# Minibinder variants against a DUF3168 protein

The target is a DUF3168 domain-containing protein from Enterobacteriaceae.

Target sequence: MTPPMADRVRSMLVSAGLTTAFTCQSFFWDDSGNKSEAFMVFKPAGGGILRQDEGGTYMVQLDVISAINEDRKANTAAMSIIDYVQANPIADPCIGYIESYGMPQPMLTAEGRAVFSLRFRCVYGE

Starting binder sequence: DPPTEEEKREIRELILEIFILVQKLKAMARRQGNKDALAEVRRYEADLRAYSKAKDRDALVELHKKLIAVEIRLKAAE

All structures and binding outcomes here are predicted by computation, not measured.

## 1. What does p.Ala50Glu do in the binder's second helix?

This design scores about level with the start, which remains the working design. Neither alanine nor glutamate makes lasting contact with the target here, which probably explains the tolerance.

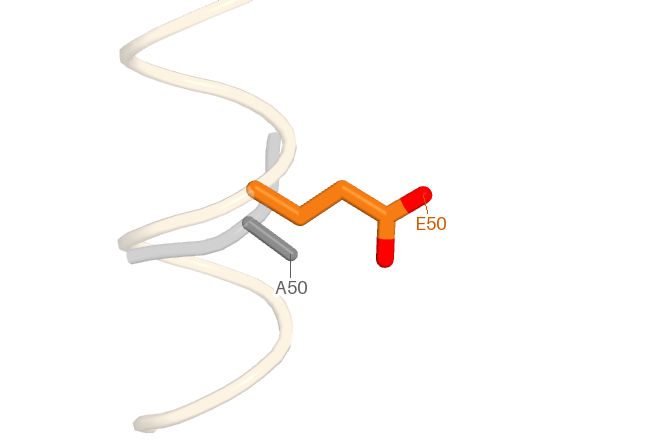
The p.Ala50Glu site, with the old side chain gray and the new one orange; target residues, blue in close-ups, are too distant to appear. Here and below, any dashes link polar atoms that lie close in one sampled model; the text follows the consensus of the predictions, so the two can differ.

## 2. How does p.Arg49Ile fare in helix 2?

It performs much like the working design in silico and is not kept. Arginine only grazes target Ile90, whereas isoleucine rests against it. Losses elsewhere, including the salt bridge from binder Arg31 to target Glu54, may offset that nonpolar contact.

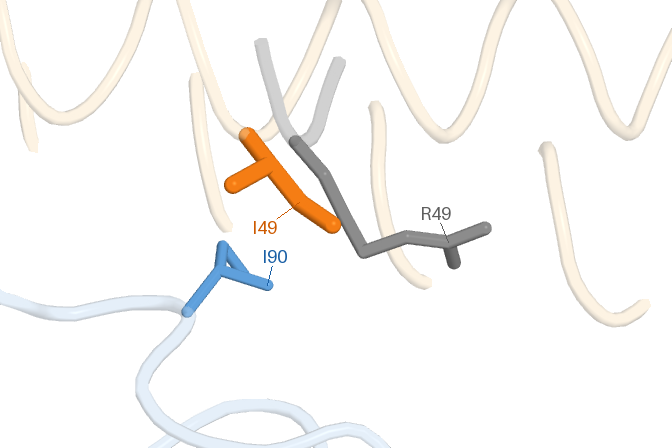
Mutation p.Arg49Ile beside target Ile90.

## 3. What follows from p.Phe19Tyr in helix 1?

The variant is superior by the score and becomes the working design. Both rings lie against target Gly96 and Val123, but tyrosine trades contact with target Tyr97 for Tyr124 and hydrogen-bonds to the Gly125 backbone. Its hydroxyl probably adds a polar anchor while the ring still covers the surface.

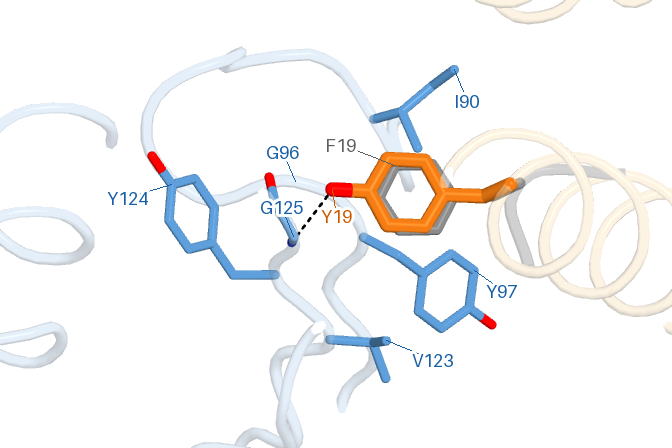
Mutation p.Phe19Tyr among target Gly96, Tyr97, Val123, Tyr124 and Gly125.

## 4. How does p.Tyr19Ile compare at the same position?

It underperforms badly in silico, so Tyr19 stays. Isoleucine has neither the ring nor the hydroxyl that reaches target Gly125. That may explain the drop, but the model cannot place this variant reliably, so its contacts are unknown.

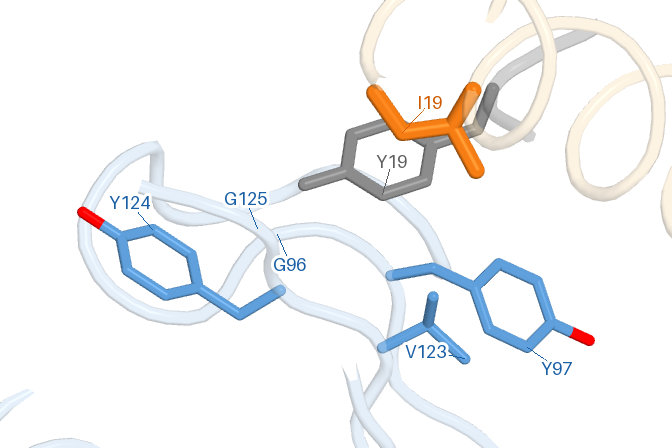
Mutation p.Tyr19Ile with target Gly96, Val123, Tyr124 and Gly125.

## 5. What is the effect of p.Arg42Lys in helix 2?

The score is essentially unchanged, and arginine is retained. Lysine preserves the positive charge but loses the salt bridge to target Glu126, suggesting that this pairing contributes little.

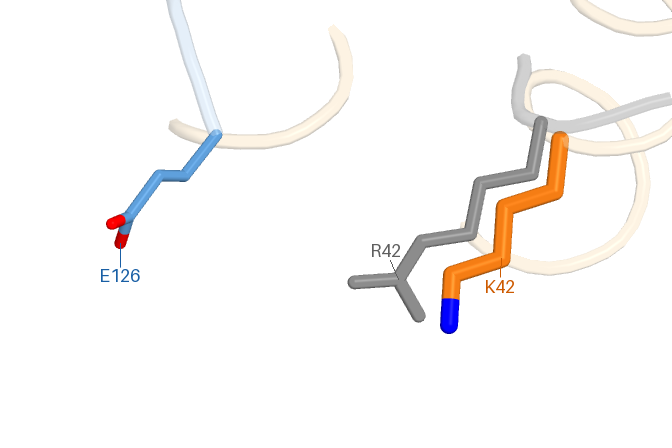
Mutation p.Arg42Lys near target Glu126.

## 6. What happens with p.Leu16Met in helix 1?

This design is inferior by the score and is set aside. Leucine touches Tyr97 and Val123 on the target's strands, while methionine keeps only Tyr97. The flexible, unbranched chain seems to give up packing without supplying anything in return.

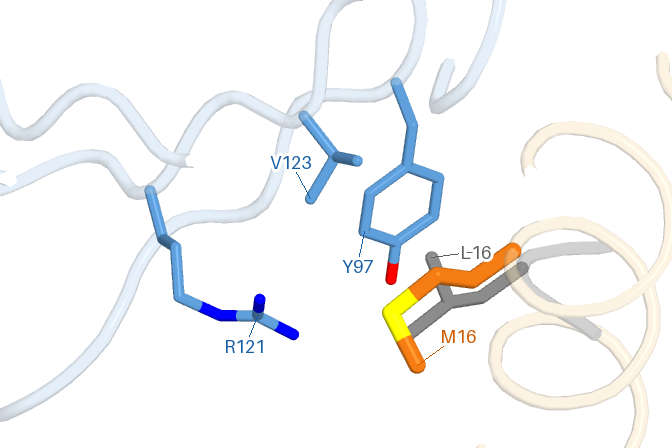
Mutation p.Leu16Met facing target Tyr97, Arg121 and Val123.

## 7. What happens with p.Leu16Lys?

Lysine outperforms leucine in silico and is carried forward. Like methionine, it keeps target Tyr97 and loses Val123, but it also forms a salt bridge with target Glu99. That pairing probably outweighs both the lost packing and the nearby positive charge of target Arg121.

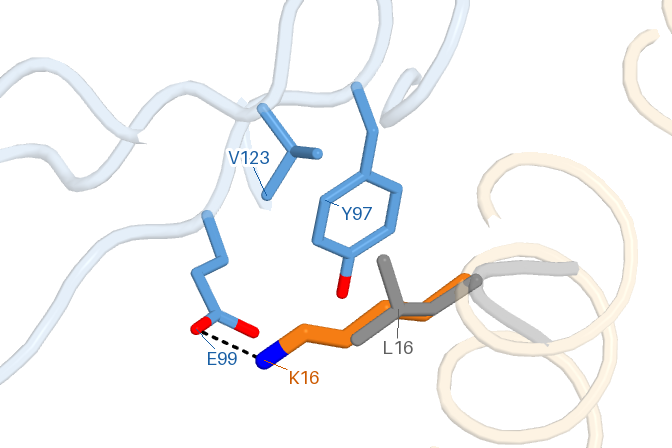
Mutation p.Leu16Lys facing target Tyr97, Glu99 and Val123.

## 8. How does p.Gln23Ile + p.Ser52Ala fare?

The pair is superior by the score, and both mutations enter the working design. In helix 1, Ile23 keeps glutamine's contact with target Gly125 and adds target Glu54 and Tyr124. In helix 2, Ala52 only brushes target Ile90, as serine does. Broader packing at position 23 is a plausible explanation, but neither mutation is tested alone.

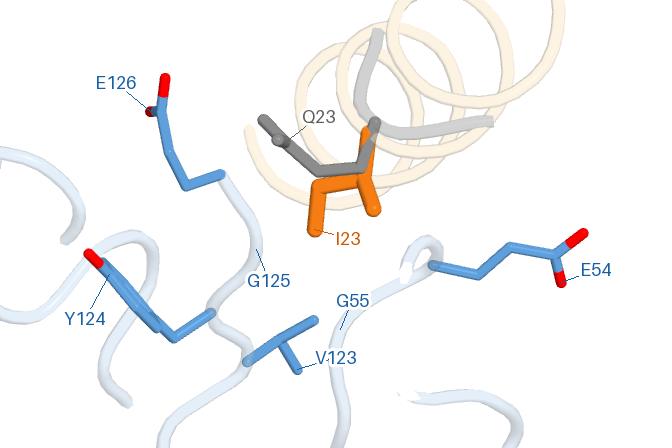
Mutation p.Gln23Ile among target Glu54, Tyr124 and Gly125.

## 9. What does p.Ala52Met do in helix 2?

It underperforms by a wide margin in silico, and alanine stays. Where alanine skims target Ile90, methionine presses against the target loop at Asn88, Pro89 and Ile90. Meanwhile, binder Tyr19 loses its contact with target Val123 and its hydrogen bond to Gly125. Extra bulk here may shift the binder away from more valuable contacts.

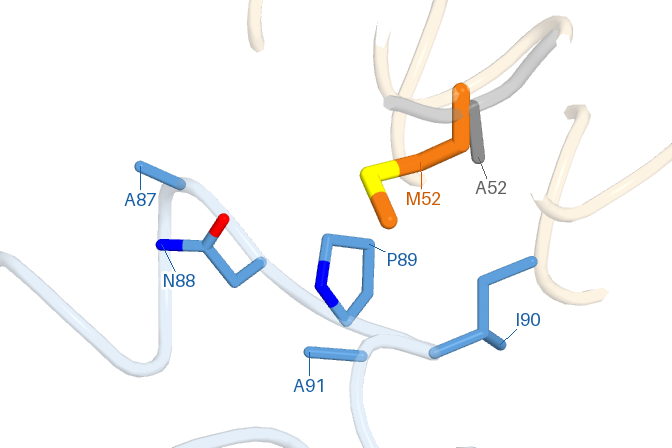
Mutation p.Ala52Met beside target Asn88, Pro89 and Ile90.

## 10. Where does p.Ile23Ser + p.Arg49Met rank?

By the score it is far inferior to the working design, which stands. The small Ser23 retains target Gly125 but loses Glu54 and Tyr124. In the working design, binder Arg49 touches target Ile90 and Pro93 and hydrogen-bonds to the Ile90 backbone; methionine keeps only the Ile90 packing. Either set of losses could matter.

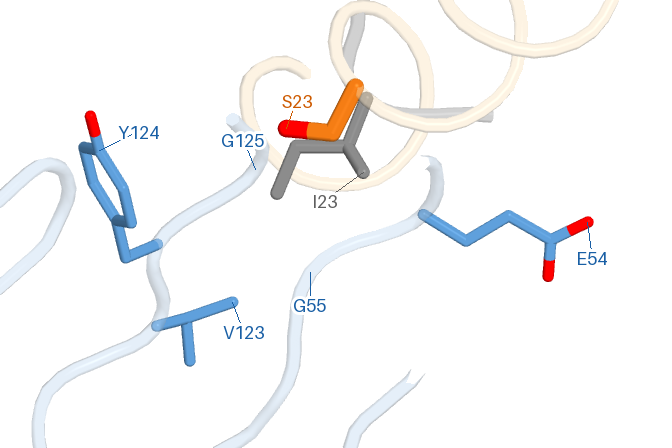
Mutation p.Ile23Ser with target Glu54, Tyr124 and Gly125.

## 11. What comes of p.Arg12Leu + p.Lys16Tyr in helix 1?

The design underperforms heavily in silico and is dropped. Leu12 keeps arginine's contact with target Pro89 but not with Gln86. Tyr16 still meets target Tyr97, yet cannot replace lysine's salt bridge to Glu99. Both changes may contribute.

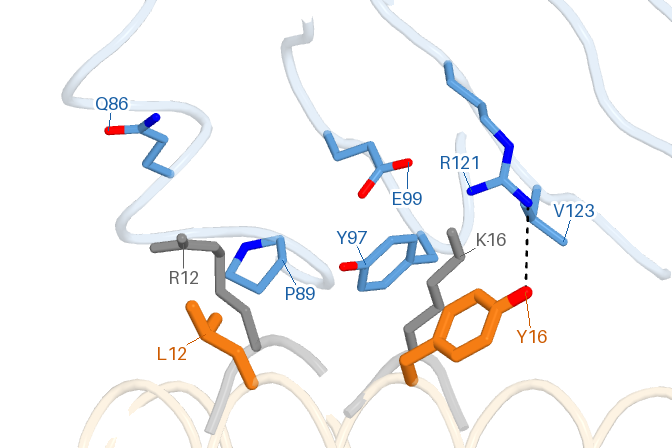
Mutations p.Arg12Leu + p.Lys16Tyr near target Gln86, Pro89, Tyr97 and Glu99.

## 12. How does p.Arg12Phe compare?

Phenylalanine is much inferior by the score, so Arg12 remains. The ring keeps contact with target Gln86 and Pro89 and adds Ala87, while binder Ile15 loses target Pro89. These modest shifts do not readily explain so large a drop, though arginine's charge or flexibility may suit the site.

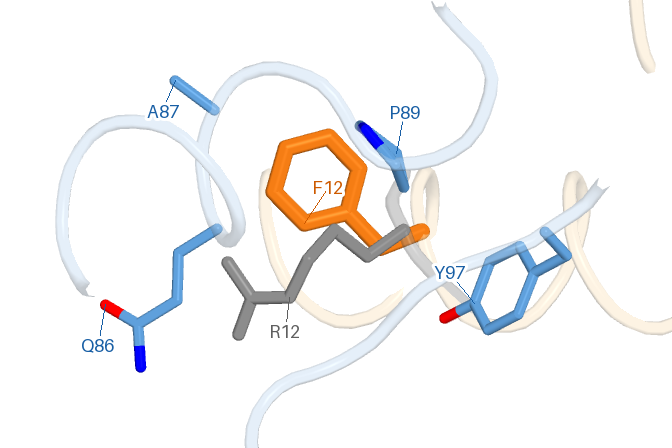
Mutation p.Arg12Phe beside target Gln86, Ala87 and Pro89.

## 13. What does p.Lys26Gln + p.Arg31Phe do in helix 1?

This pair underperforms in silico and is not adopted. Gln26 scarcely reaches target Glu126, which lysine lies against. Phe31 loses arginine's salt bridges to target Asp53 and Glu54. Removing positive charge beside these acidic loops probably costs more than is gained by easing repulsion from target Arg51.

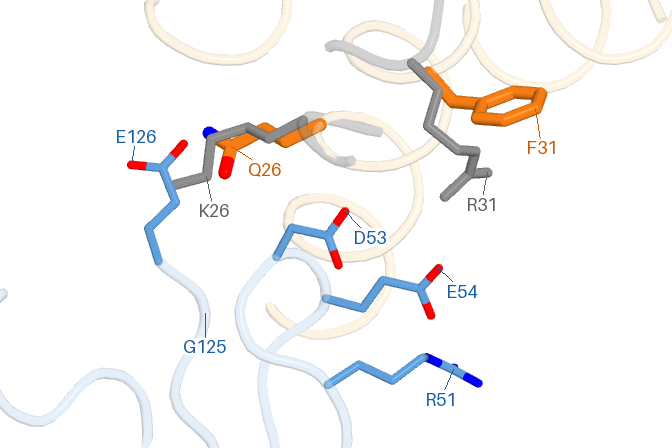
Mutations p.Lys26Gln + p.Arg31Phe with target Arg51, Asp53, Glu54 and Glu126.

## 14. How does p.Ile20Ala + p.Arg30Ser fare in helix 1?

It is inferior by the score, leaving the working design in place. The shorter side chains give up Ile20's faint contact with target Val123 and Arg30's hydrogen bond to the target Glu126 backbone. Binder Tyr19 and Ile23 also lose some packing, so part of the cost may be indirect.

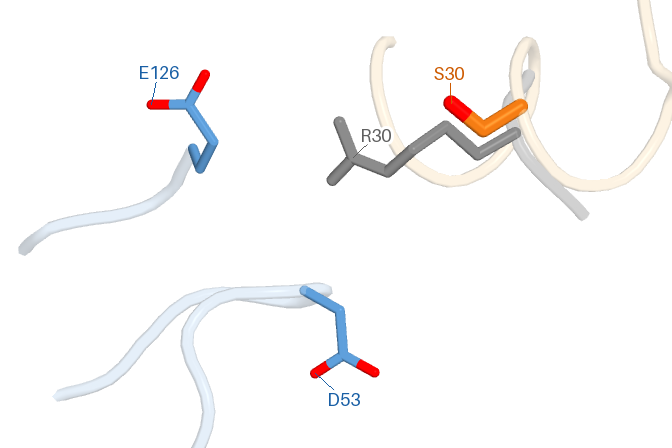
Mutation p.Arg30Ser near target Asp53 and Glu126.

## 15. What is the effect of p.Leu48Val in helix 2?

Valine underperforms leucine in silico and is not kept. Both touch target Ile90, but with valine, binder Tyr19 loses target Val123 and the hydrogen bond to Gly125. The shorter branch may alter how the helices sit on the target.

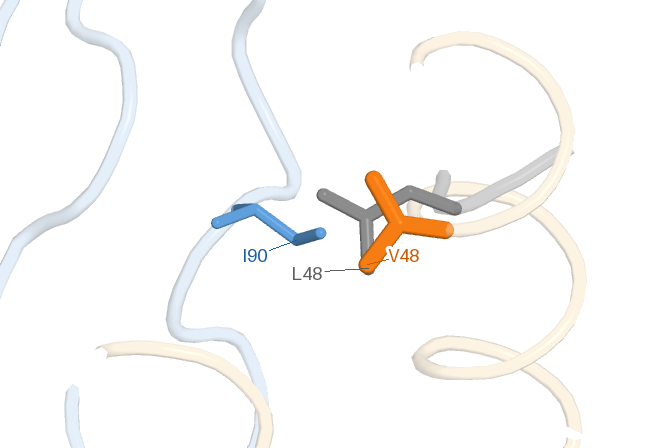
Mutation p.Leu48Val beside target Ile90.

## 16. Where does p.Lys16Asp + p.Ile20Phe rank?

The combination is inferior by the score, and neither mutation is retained. Asp16 gains a hydrogen bond to target Tyr97, and Phe20 settles against target Tyr97 and Val123. However, an acidic residue replaces the salt-bridge partner of target Glu99, which may outweigh those additions.

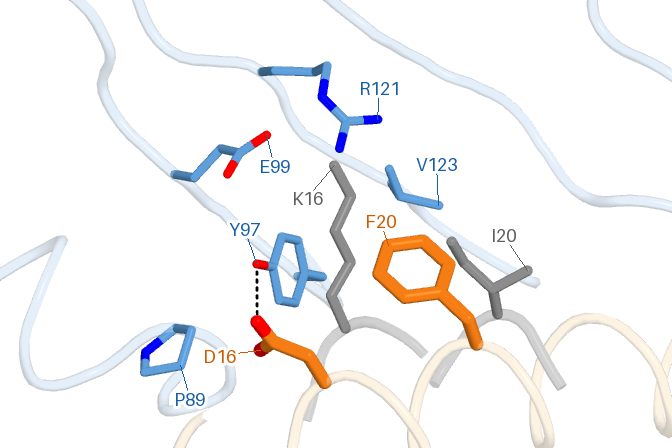
Mutations p.Lys16Asp + p.Ile20Phe facing target Tyr97, Glu99 and Val123.

## 17. What follows from p.Ile15Val + p.Lys16Val in helix 1?

In silico, this design greatly underperforms the working design and is discarded. Ile15 spans target Pro89, Ile90 and Tyr97, whereas Val15 reaches only Ile90. Val16 keeps target Tyr97 but has no charge to pair with Glu99. New hydrogen bonds from binder Arg12 apparently do not compensate.

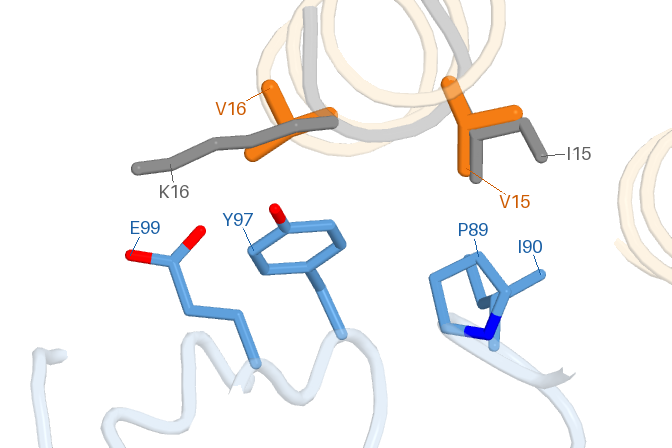
Mutations p.Ile15Val + p.Lys16Val with target Pro89, Ile90, Tyr97 and Glu99.

## 18. How does p.Tyr19Ser + p.Arg49Ile compare?

It is far inferior by the score and goes no further. Ser19 only skims target Ile90 and Tyr97, lacking tyrosine's broad packing and bond to Gly125. Ile49 loses the hydrogen bond to the target Ile90 backbone. Designs 2 and 4 point toward the missing tyrosine as the larger cost, although their backgrounds differ.

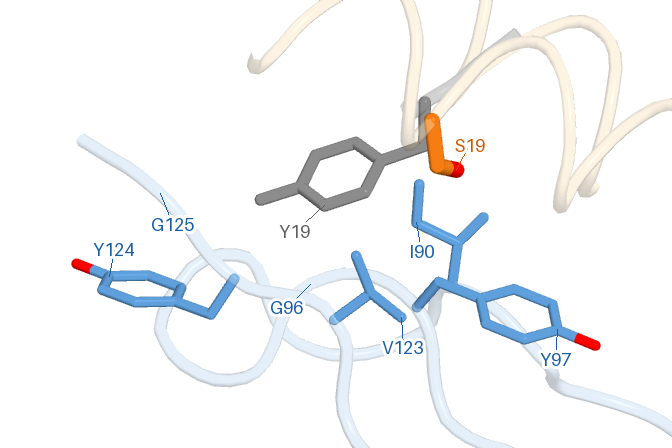
Mutation p.Tyr19Ser among target Ile90, Gly96, Tyr97, Val123 and Gly125.

## 19. What comes of p.Lys16Tyr + p.Arg49Ile?

The pair underperforms in silico, so the working design is unchanged. Tyr16 still touches target Tyr97, and Ile49 touches target Pro93. Gone are the salt bridge to target Glu99 and the contacts with target Ile90, including its backbone hydrogen bond; either loss could be responsible.

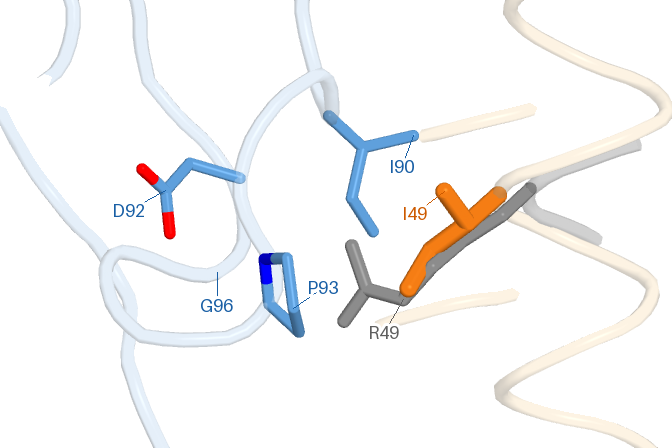
Mutation p.Arg49Ile near target Ile90, Asp92 and Pro93.

## What does this target want from a binder?

The best overall is design 8, carrying p.Leu16Lys + p.Phe19Tyr + p.Gln23Ile + p.Ser52Ala. It is far superior to the start by the score, and its interface is predicted with confidence.

Final binder sequence: DPPTEEEKREIRELIKEIYILVIKLKAMARRQGNKDALAEVRRYEADLRAYAKAKDRDALVELHKKLIAVEIRLKAAE

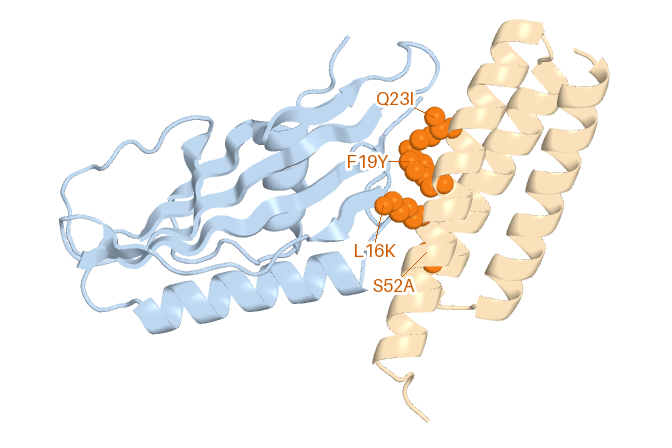
The final complex, with the target pale blue, the binder pale orange and side chains that differ from the start as orange spheres.

The predictions favor an interface carried mainly by binder helix 1. Position 19 prefers tyrosine, whose ring covers target Ile90, Gly96, Tyr97 and Val123 while its hydroxyl reaches the Gly125 backbone. Position 16 prefers lysine, which lies along target Tyr97 and pairs with Glu99. At position 12, beside target Gln86 and Pro89, arginine is favored over phenylalanine.

Paired mutations suggest, less firmly, isoleucine for packing at binder positions 15 and 23, and long, positive side chains at 26, 30 and 31 facing target Asp53, Glu54 and Glu126. Around target Ile90, the models favor binder Leu48, a small residue at 52 and possibly the hydrogen bond from Arg49.

The predictions argue against losing the ring at binder position 19, removing the positive charge at 16, shortening Leu48 or adding bulk at 52. An extra contact appears to be worth little if it displaces the interactions that anchor the binder.